Antibody mutations at the surface of a cysteine methyltransferase

The surface that this antibody Fv covered on its target, a cysteine methyltransferase, was made of two helical stretches and the loops near them, and it mixed charged, polar and hydrophobic side chains. All structures and effects on binding were computational predictions, and none was measured in an experiment.

Target sequence: MIDKQRIYEILSQIPRGRVTTYKEVARLAGTRGYQAVGQIISANPNAPEVPCHRVVRSDGSLGGYAESAGGIPRKIELLTLEGVRVDAGKIADFERVRWHAG

Starting design: VH: EVQLVQSGAEVKKPGSSVKVSCKASGYTFTRDPMHWVRQAPGQGLEWIGEINTLSGTANYNQKFKDRATLTVDKSTSTAYMELSSLRSEDTAVYYCARARYLKGAVYVADIWGQGTLVTVSS VL: DIQMTQSPSSVSASVGDRVTITCKASQGISIALAWYQQKPGKSPKLLIYAANYRPSGVPSRFSDSGSGTDFTLTISSLQPEDFATYFCQQSFGITLTFGGGTKVEIK

Backbone model:
Amino acid sequence: MIDKQRIYEILSQIPRGRVTTYKEVARLAGTRGYQAVGQIISANPNAPEVPCHRVVRSDGSLGGYAESAGGIPRKIELLTLEGVRVDAGKIADFERVRWHAG
Amino acid sequence: EVQLVQSGAEVKKPGSSVKVSCKASGYTFTRDPMHWVRQAPGQGLEWIGEINTLSGTANYNQKFKDRATLTVDKSTSTAYMELSSLRSEDTAVYYCARARYLKGAVYVADIWGQGTLVTVSS
Amino acid sequence: DIQMTQSPSSVSASVGDRVTITCKASQGISIALAWYQQKPGKSPKLLIYAANYRPSGVPSRFSDSGSGTDFTLTISSLQPEDFATYFCQQSFGITLTFGGGTKVEIK
């Protein structure tokens, strides 16, 4: 069983202006359950202060954002106002803004 | 009622360190990050950094990166800012402030502590 | 870092005057700007943000406008309690930065 609290603690490590991937969050949580991690992230009850908007797919495409939290338009808005550019549904300069936990 | 209550004024000598505390009440401490901001006498506001109160991960203004340390104690709902290698130009009022994303995704400081005067003099 | 240039540094005004304060960002910041009011000896108080979003209790005589690089705060009819220092703050960059402040004084 994946520890939801651990996932939210990992999200909270992602700095403003940086992004990571669902795969990296899963790796940090010690699981290969990417779909389950994605479901936990989408169910985040404290968005955006627990910054689930900073998690994207490995190809730099946005993935989802819960409709109850404002959906993809809200995710783009949050990223944009943190200085992360989104071009045609993908993170611009993805490798430069990509965060890896040290 | 949401409150941030800071520790009392401090007088420090150059080269020493100061640790300012900020106790939160009236909200869930780990839901909102905390800003630290200072104001030298007669001067404007300078952002020192922020700390995520859930993870304990801090981001610093580059100016302070080598000297500032932000921490939290989740069990007492208290944030701390430590500034080392103090100089006379570090004399300022130090504020903690609750970070919030408001409408339009603007990231602000919506509730402020009362401030802590730190005076650095020989 | 994004520099915020605030002007004027001070203004002398009378009760009932219209006061306009400007902030200019060194690069585009979209609408990622907030205004704070600080009275002498007190903590700053969030005043207005994101083009006219006011926290509860902030009077309608305060308005703000702008996007990109040029922003204004307007007090439409100055009241005695409005004599204070006003700061803008951008949140587009990783490092938050403030304008230098505008002191609004009694004439």

Residues are numbered sequentially along each chain, without an antibody numbering scheme. Each variant was compared with its parent, the best design up to that point.

The first variant changed heavy-chain aspartate 32 to glutamate and tyrosine 101 to phenylalanine, and it scored far below the parent. It could not be placed reliably on the target, so its new contacts were unknown. Heavy-chain Asp32 had sat near the like charge of target Glu49, and glutamate kept that charge. Heavy-chain Tyr101, in CDR-H3, had lain against target Pro48 and Leu78 and hydrogen bonded to Arg54 and Glu82. Phenylalanine lacks the hydroxyl for those bonds, a plausible cost.

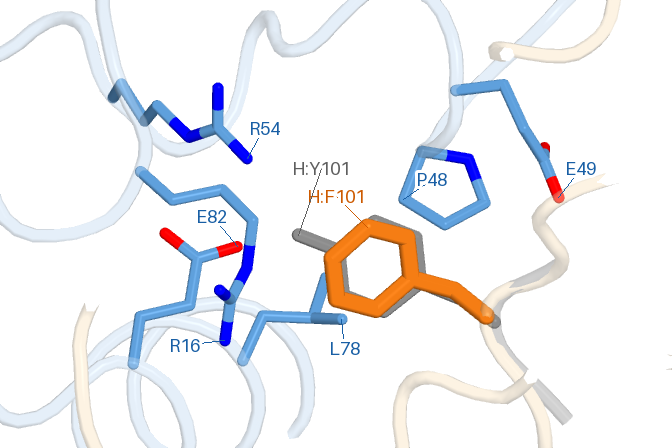
Heavy-chain tyrosine 101 (gray, old) to phenylalanine (orange, new) is overlaid on the parent's pose with target Arg16, Pro48, Glu49, Arg54, Leu78 and Glu82 (blue). Dashes in these pictures mark polar contacts in a single prediction; the text follows the consensus of the predictions, so the two can differ.

Heavy-chain glycine 104 to asparagine, with light-chain alanine 32 to methionine, was predicted to weaken binding greatly. Both original residues had grazed target Leu81, and the glycine also approached Arg74 and Glu77. No dependable complex emerged, though larger side chains may have crowded this helix.

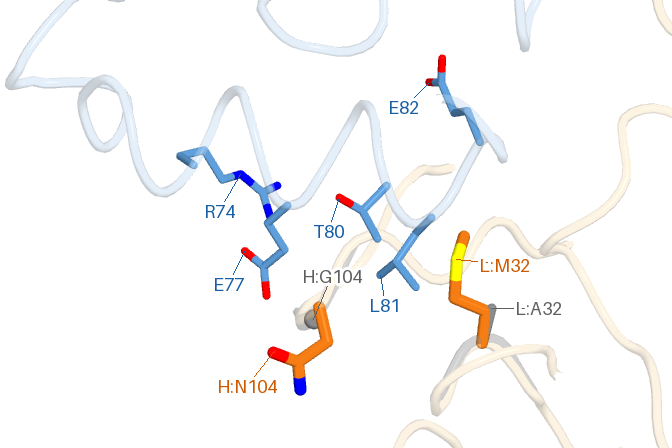
Light-chain alanine 32 to methionine and heavy-chain glycine 104 to asparagine are overlaid beside target Arg74, Glu77 and Leu81.

Changing heavy-chain arginine 100 to isoleucine and light-chain phenylalanine 92 to leucine was computed to be highly unfavorable. The arginine had formed a salt bridge with target Glu49, while the phenylalanine, in CDR-L3, rested on target Leu81 and Gly83. Losing either the charge or the ring could explain why the variant found no convincing fit.

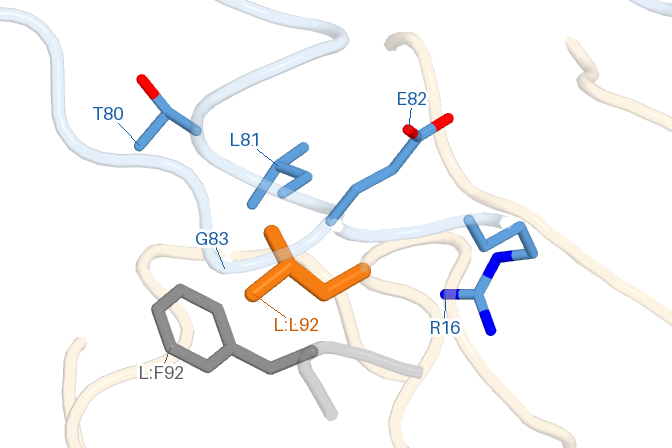
Light-chain phenylalanine 92 to leucine is overlaid near target Thr80, Leu81 and Gly83.

Heavy-chain asparagine 52 to isoleucine, together with tyrosine 101 to phenylalanine, was expected to hurt badly. The asparagine, in CDR-H2, had contacted target Ser12, a polar partner less suited to isoleucine. The new arrangement was uncertain. A second loss with heavy-chain Phe101 cast suspicion on the missing hydroxyl, although that mutation was never tested alone.

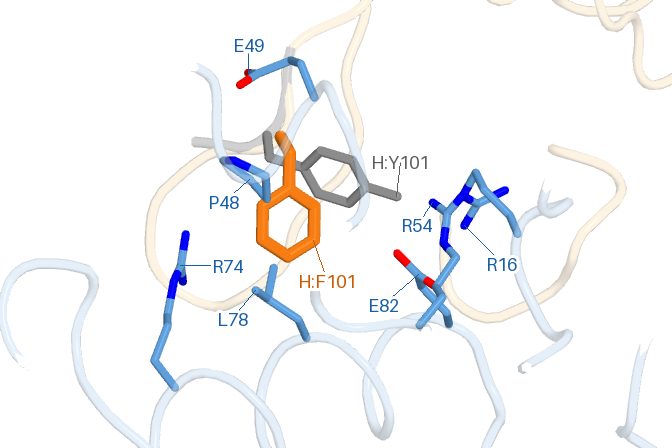
Heavy-chain tyrosine 101 to phenylalanine is overlaid among target Pro48, Glu49, Arg54, Leu78 and Glu82.

A variant with heavy-chain arginine 31 to histidine and asparagine 59 to leucine scored far below the parent. The arginine, in CDR-H1, had leaned on target Asn46 and hydrogen bonded to it, whereas the binder's asparagine only skimmed target Pro15 and Arg16. Histidine may have been too short to keep the bond, but the model was too uncertain to show this.

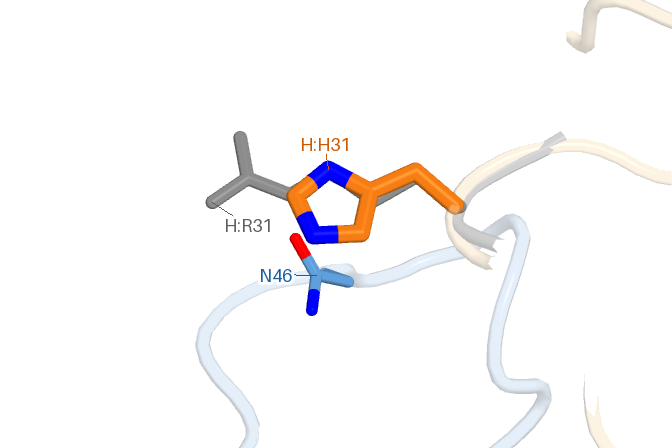
Heavy-chain arginine 31 to histidine is overlaid next to target Asn46.

Heavy-chain arginine 31 to leucine and threonine 57 to histidine were expected to reduce affinity sharply. A leucine side chain cannot hydrogen bond to target Asn46, and histidine put a ring where threonine had met target Gln13. The binding geometry was unresolved, but both replacements of heavy-chain Arg31 were consistent with a need for a long polar side chain.

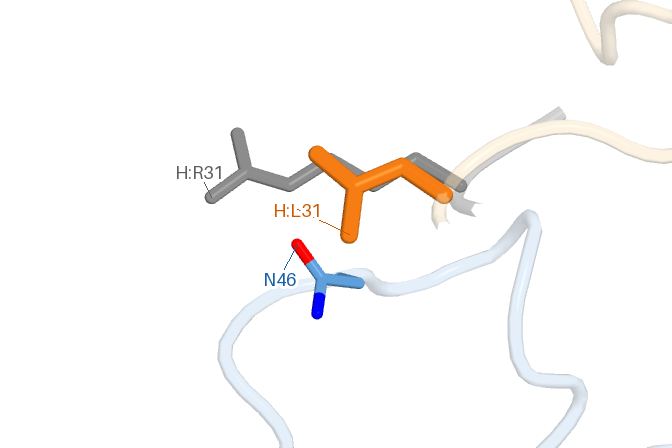
Heavy-chain arginine 31 to leucine is shown with target Asn46.

Pairing heavy-chain leucine 102 to glutamine with light-chain alanine 32 to tryptophan was computed to be strongly unfavorable. The leucine had only brushed target Arg74, and the alanine target Leu81. With no trustworthy new complex, such faint contacts explained little. Tryptophan, like methionine earlier, may have been too large for this CDR-L1 position.

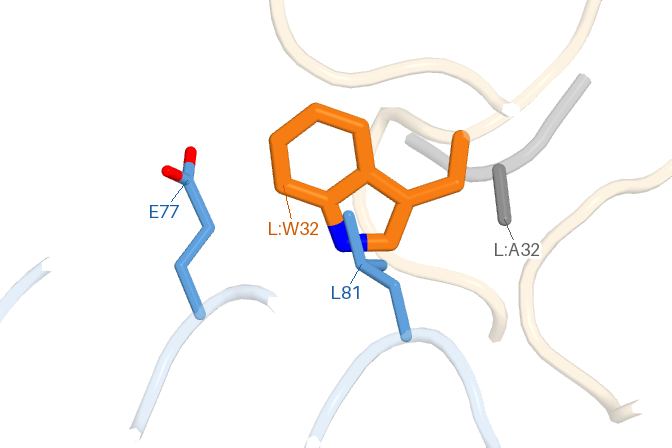
Light-chain alanine 32 to tryptophan is overlaid beside target Glu77 and Leu81.

With heavy-chain serine 55 to arginine and alanine 105 to valine, predicted binding became much weaker. The serine had hydrogen bonded to the backbone of target Ser12, and the alanine had nestled against target Glu77, Leu78 and Leu81. Arginine may not have fitted so close to the backbone, or valine's branching may have been awkward. The variant's placement was too doubtful to tell.

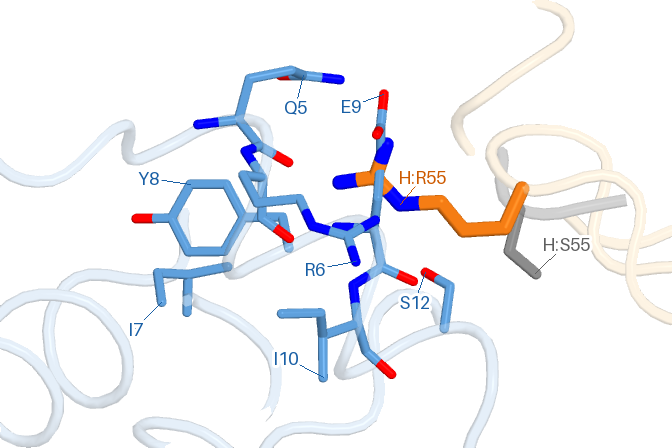
Heavy-chain serine 55 to arginine is overlaid near target Tyr8, Glu9 and Ser12.

Heavy-chain leucine 54 to phenylalanine and alanine 105 to leucine were predicted to strengthen binding, and both were carried forward. The binder shifted on the target. Heavy-chain Leu54 had contacted target Tyr8, Glu9 and Ser12, whereas the new ring lay on Glu9 and Gln13. Heavy-chain Leu105 kept target Glu77 and Leu81 and exchanged Leu78 for Arg74. Both larger side chains may have covered the nonpolar parts of these helices better.

Elsewhere, heavy-chain Ser55 and Asn59 gained hydrogen bonds to the backbones of target Gln13 and Arg16, respectively, and heavy-chain Thr57 met target Pro15. Heavy-chain Asp32 no longer sat near target Glu49, while heavy-chain Asn52 and Ser55 stopped resting on target Ser12. The gain could not be assigned to either mutation alone.

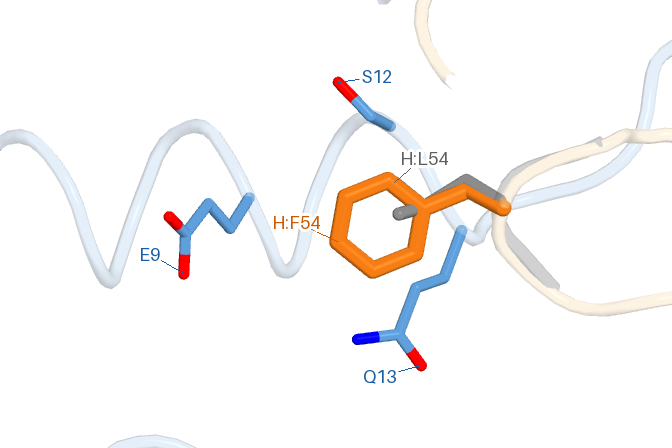
Heavy-chain leucine 54 to phenylalanine is shown with target Glu9, Ser12 and Gln13, the old binder overlaid on the new pose.

Heavy-chain lysine 103 to arginine, with light-chain serine 30 to arginine, scored above the parent and replaced it. Neither original residue had held a steady target contact. Heavy-chain Arg103 and its neighbor Gly104 now hydrogen bonded through their backbones to target Arg74, suggesting a better seated loop. Light-chain Arg30 just reached target Glu77 and Thr80, where its charge may have complemented the glutamate, although no salt bridge appeared.

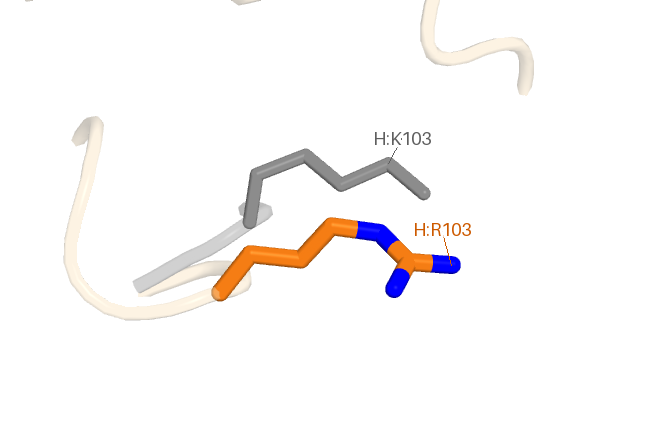
Heavy-chain lysine 103 to arginine is shown, with no target residue close enough to draw.

Changing heavy-chain glutamate 50 to isoleucine and tyrosine 107 to histidine was expected to reduce affinity severely. Both residues had engaged target Arg16, the glutamate through a salt bridge and the tyrosine by lying against it. No clear binding mode remained, plausibly because the arginine lost its countercharge and part of its aromatic cover together.

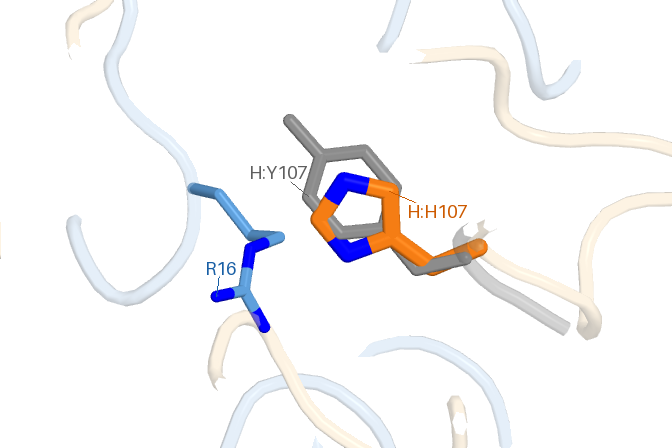
Heavy-chain tyrosine 107 to histidine is overlaid beside target Arg16.

Heavy-chain phenylalanine 54 to glutamine and light-chain isoleucine 94 to glutamate were computed to be very unfavorable. The ring had covered target Glu9 and Gln13, and the isoleucine had pressed against target Arg16 and Glu82. The new contacts could not be established, but both mutations removed hydrophobic surface, and the added acid may have been repelled by target Glu82.

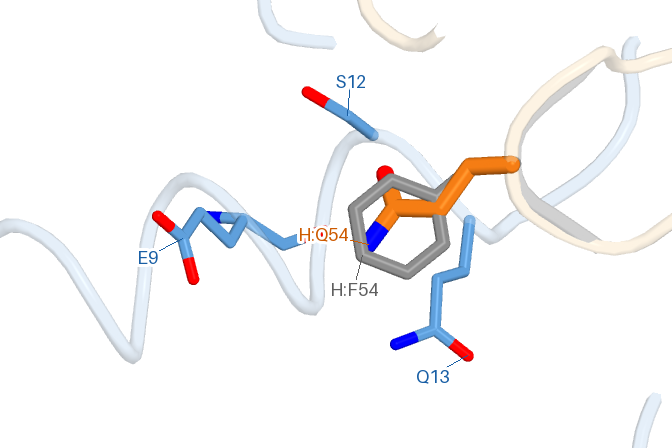
Heavy-chain phenylalanine 54 to glutamine is overlaid near target Glu9, Ser12 and Gln13.

The variant combining heavy-chain threonine 57 to leucine with light-chain isoleucine 94 to lysine scored far below the parent. The threonine had touched target Pro15, and lysine would have brought a positive charge near target Arg16, though no credible complex confirmed this. Both charges had now fared poorly at light-chain position 94, hinting at a preference for a neutral side chain.

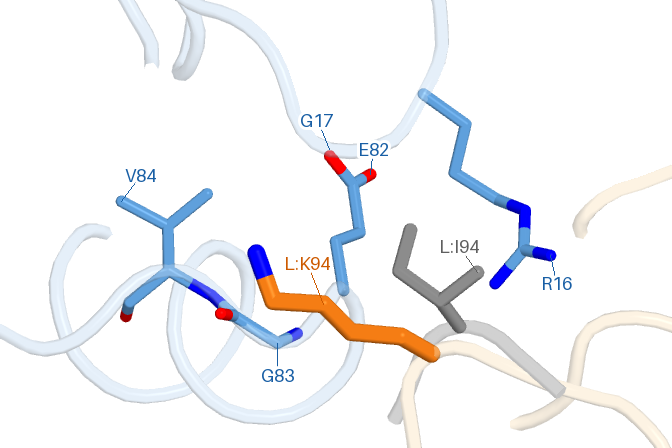
Light-chain isoleucine 94 to lysine is overlaid among target Arg16, Gly17, Glu82 and Gly83.

Heavy-chain tyrosine 101 to asparagine, with light-chain glycine 93 to phenylalanine, was expected to hurt greatly. Asparagine probably could not span target Pro48 and Leu78 as the tyrosine ring had. The glycine's backbone had hydrogen bonded to target Arg16 and Leu81, and adding a side chain might have strained that arrangement. The variant's orientation remained unsettled.

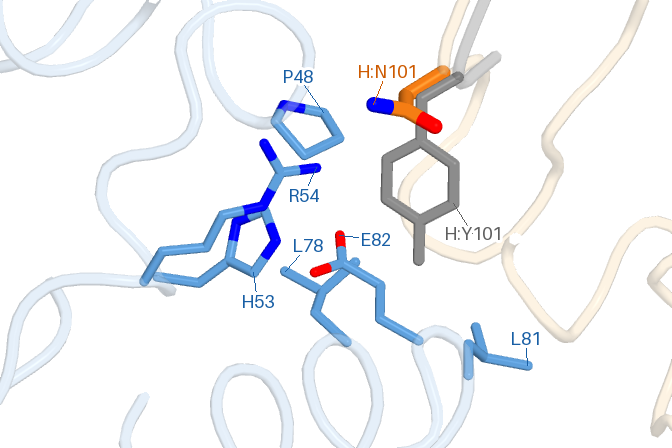
Heavy-chain tyrosine 101 to asparagine is overlaid near target Pro48, Arg54, Leu78 and Glu82.

Mutating heavy-chain aspartate 32 to asparagine and valine 106 to isoleucine was expected to enhance affinity, and this variant became the parent. Neither old residue had a persistent contact, while the asparagine lightly touched target Glu49 and the isoleucine target Leu81. Heavy-chain Arg31 and Tyr101 now rested on target Glu49, and the tyrosine regained its backbone hydrogen bond to it. Removing a negative charge may have eased that approach, although the isoleucine could also have contributed. In exchange, heavy-chain Ser55 and Asn59 lost their bonds to the target backbone, and heavy-chain Thr57 left target Pro15.

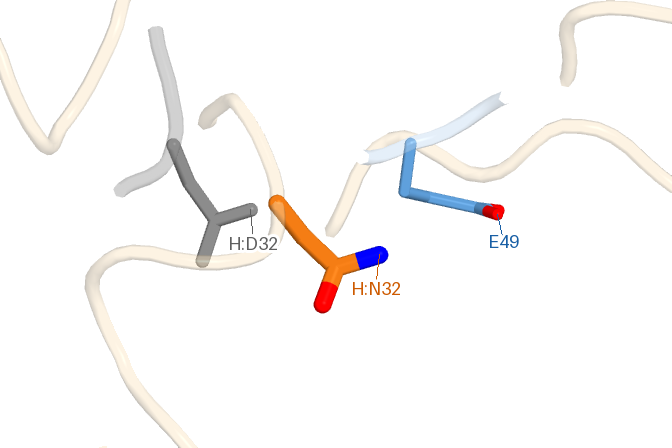
Heavy-chain aspartate 32 to asparagine is shown with target Glu49.

Heavy-chain glutamate 50 to tryptophan and phenylalanine 54 to histidine were predicted to weaken binding drastically. Tryptophan could not preserve the salt bridge to target Arg16, and histidine offered a smaller, more polar ring where phenylalanine had covered target Glu9, Ser12 and Gln13. Either change could account for the lack of a well-defined complex.

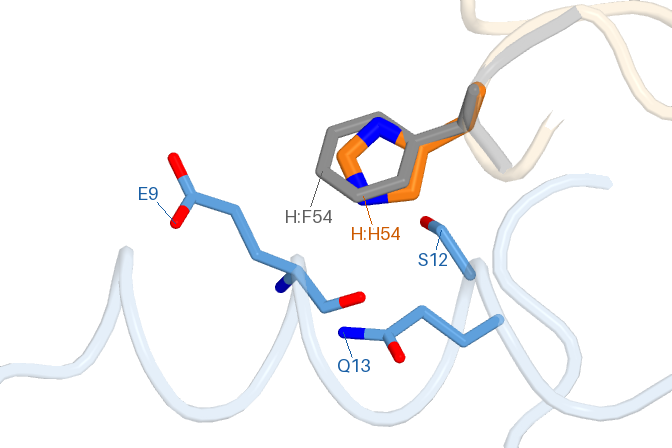
Heavy-chain phenylalanine 54 to histidine is overlaid beside target Glu9, Ser12 and Gln13.

Heavy-chain glycine 104 to glutamine, with light-chain glycine 93 to tryptophan, scored below the parent. The glutamine made a backbone hydrogen bond to target Arg74, which the glycine had only grazed in this parent. The tryptophan kept the backbone bond to target Arg16 and lay on Gly83, but lost the bond to the backbone of Leu81. Heavy-chain Asn52 and Ser55 settled against target Ser12, heavy-chain Phe54 traded target Gln13 for Tyr8, and heavy-chain Arg31 left target Glu49. The added contacts apparently did not make up for those lost.

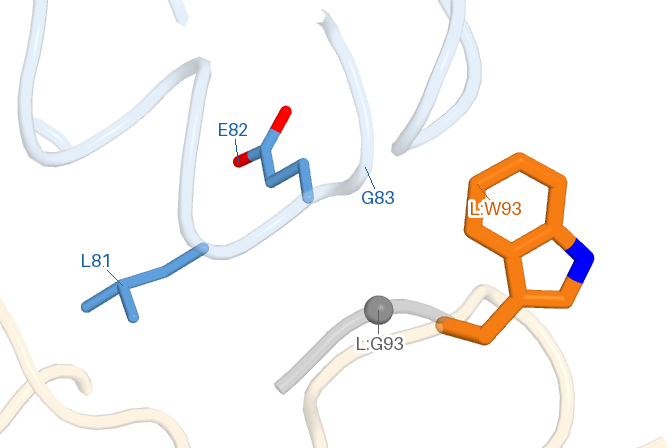
Light-chain glycine 93 to tryptophan is shown with target Leu81, Glu82 and Gly83.

The best design overall carried heavy-chain Asn32, Phe54, Arg103, Leu105 and Ile106, plus light-chain Arg30. It scored far above the starting design, and its interface was modeled with confidence.

Final design: VH: EVQLVQSGAEVKKPGSSVKVSCKASGYTFTRNPMHWVRQAPGQGLEWIGEINTFSGTANYNQKFKDRATLTVDKSTSTAYMELSSLRSEDTAVYYCARARYLRGLIYVADIWGQGTLVTVSS VL: DIQMTQSPSSVSASVGDRVTITCKASQGIRIALAWYQQKPGKSPKLLIYAANYRPSGVPSRFSDSGSGTDFTLTISSLQPEDFATYFCQQSFGITLTFGGGTKVEIK

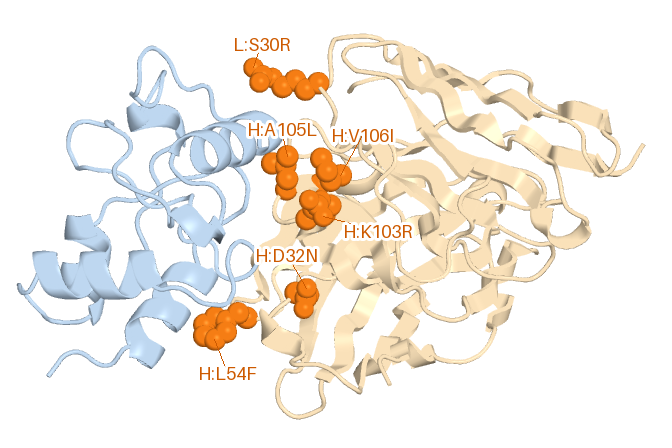
The whole final complex is shown with the target pale blue, the binder pale orange and the side chains that differ from the start as orange spheres.

Because mutations came in pairs, the preferences at single positions remain inferences. At the target's loops, the predictions favored keeping specific polar partners. Heavy-chain Tyr101 supplied a ring for target Pro48 and Leu78 and a hydroxyl for Arg54 and Glu82. Heavy-chain Arg31 reached target Asn46 and Glu49, preferably with a neutral neighbor at position 32. Target Arg16 was best served by acidic Glu50 and aromatic Tyr107 on the heavy chain, together with the backbone of light-chain Gly93 and Ile94.

At the helices, the predictions favored hydrophobic cover, with heavy-chain Phe54 over target Glu9, Ser12 and Gln13, and heavy-chain Leu105 and light-chain Phe92 around target Leu81. Arginines at heavy-chain 103 and light-chain 30 were favored as a pair. The predictions argued against removing the polar partners, placing either charge at light-chain 94, or enlarging the small residues at heavy-chain 55, 57 and 104 and light-chain 32 and 93.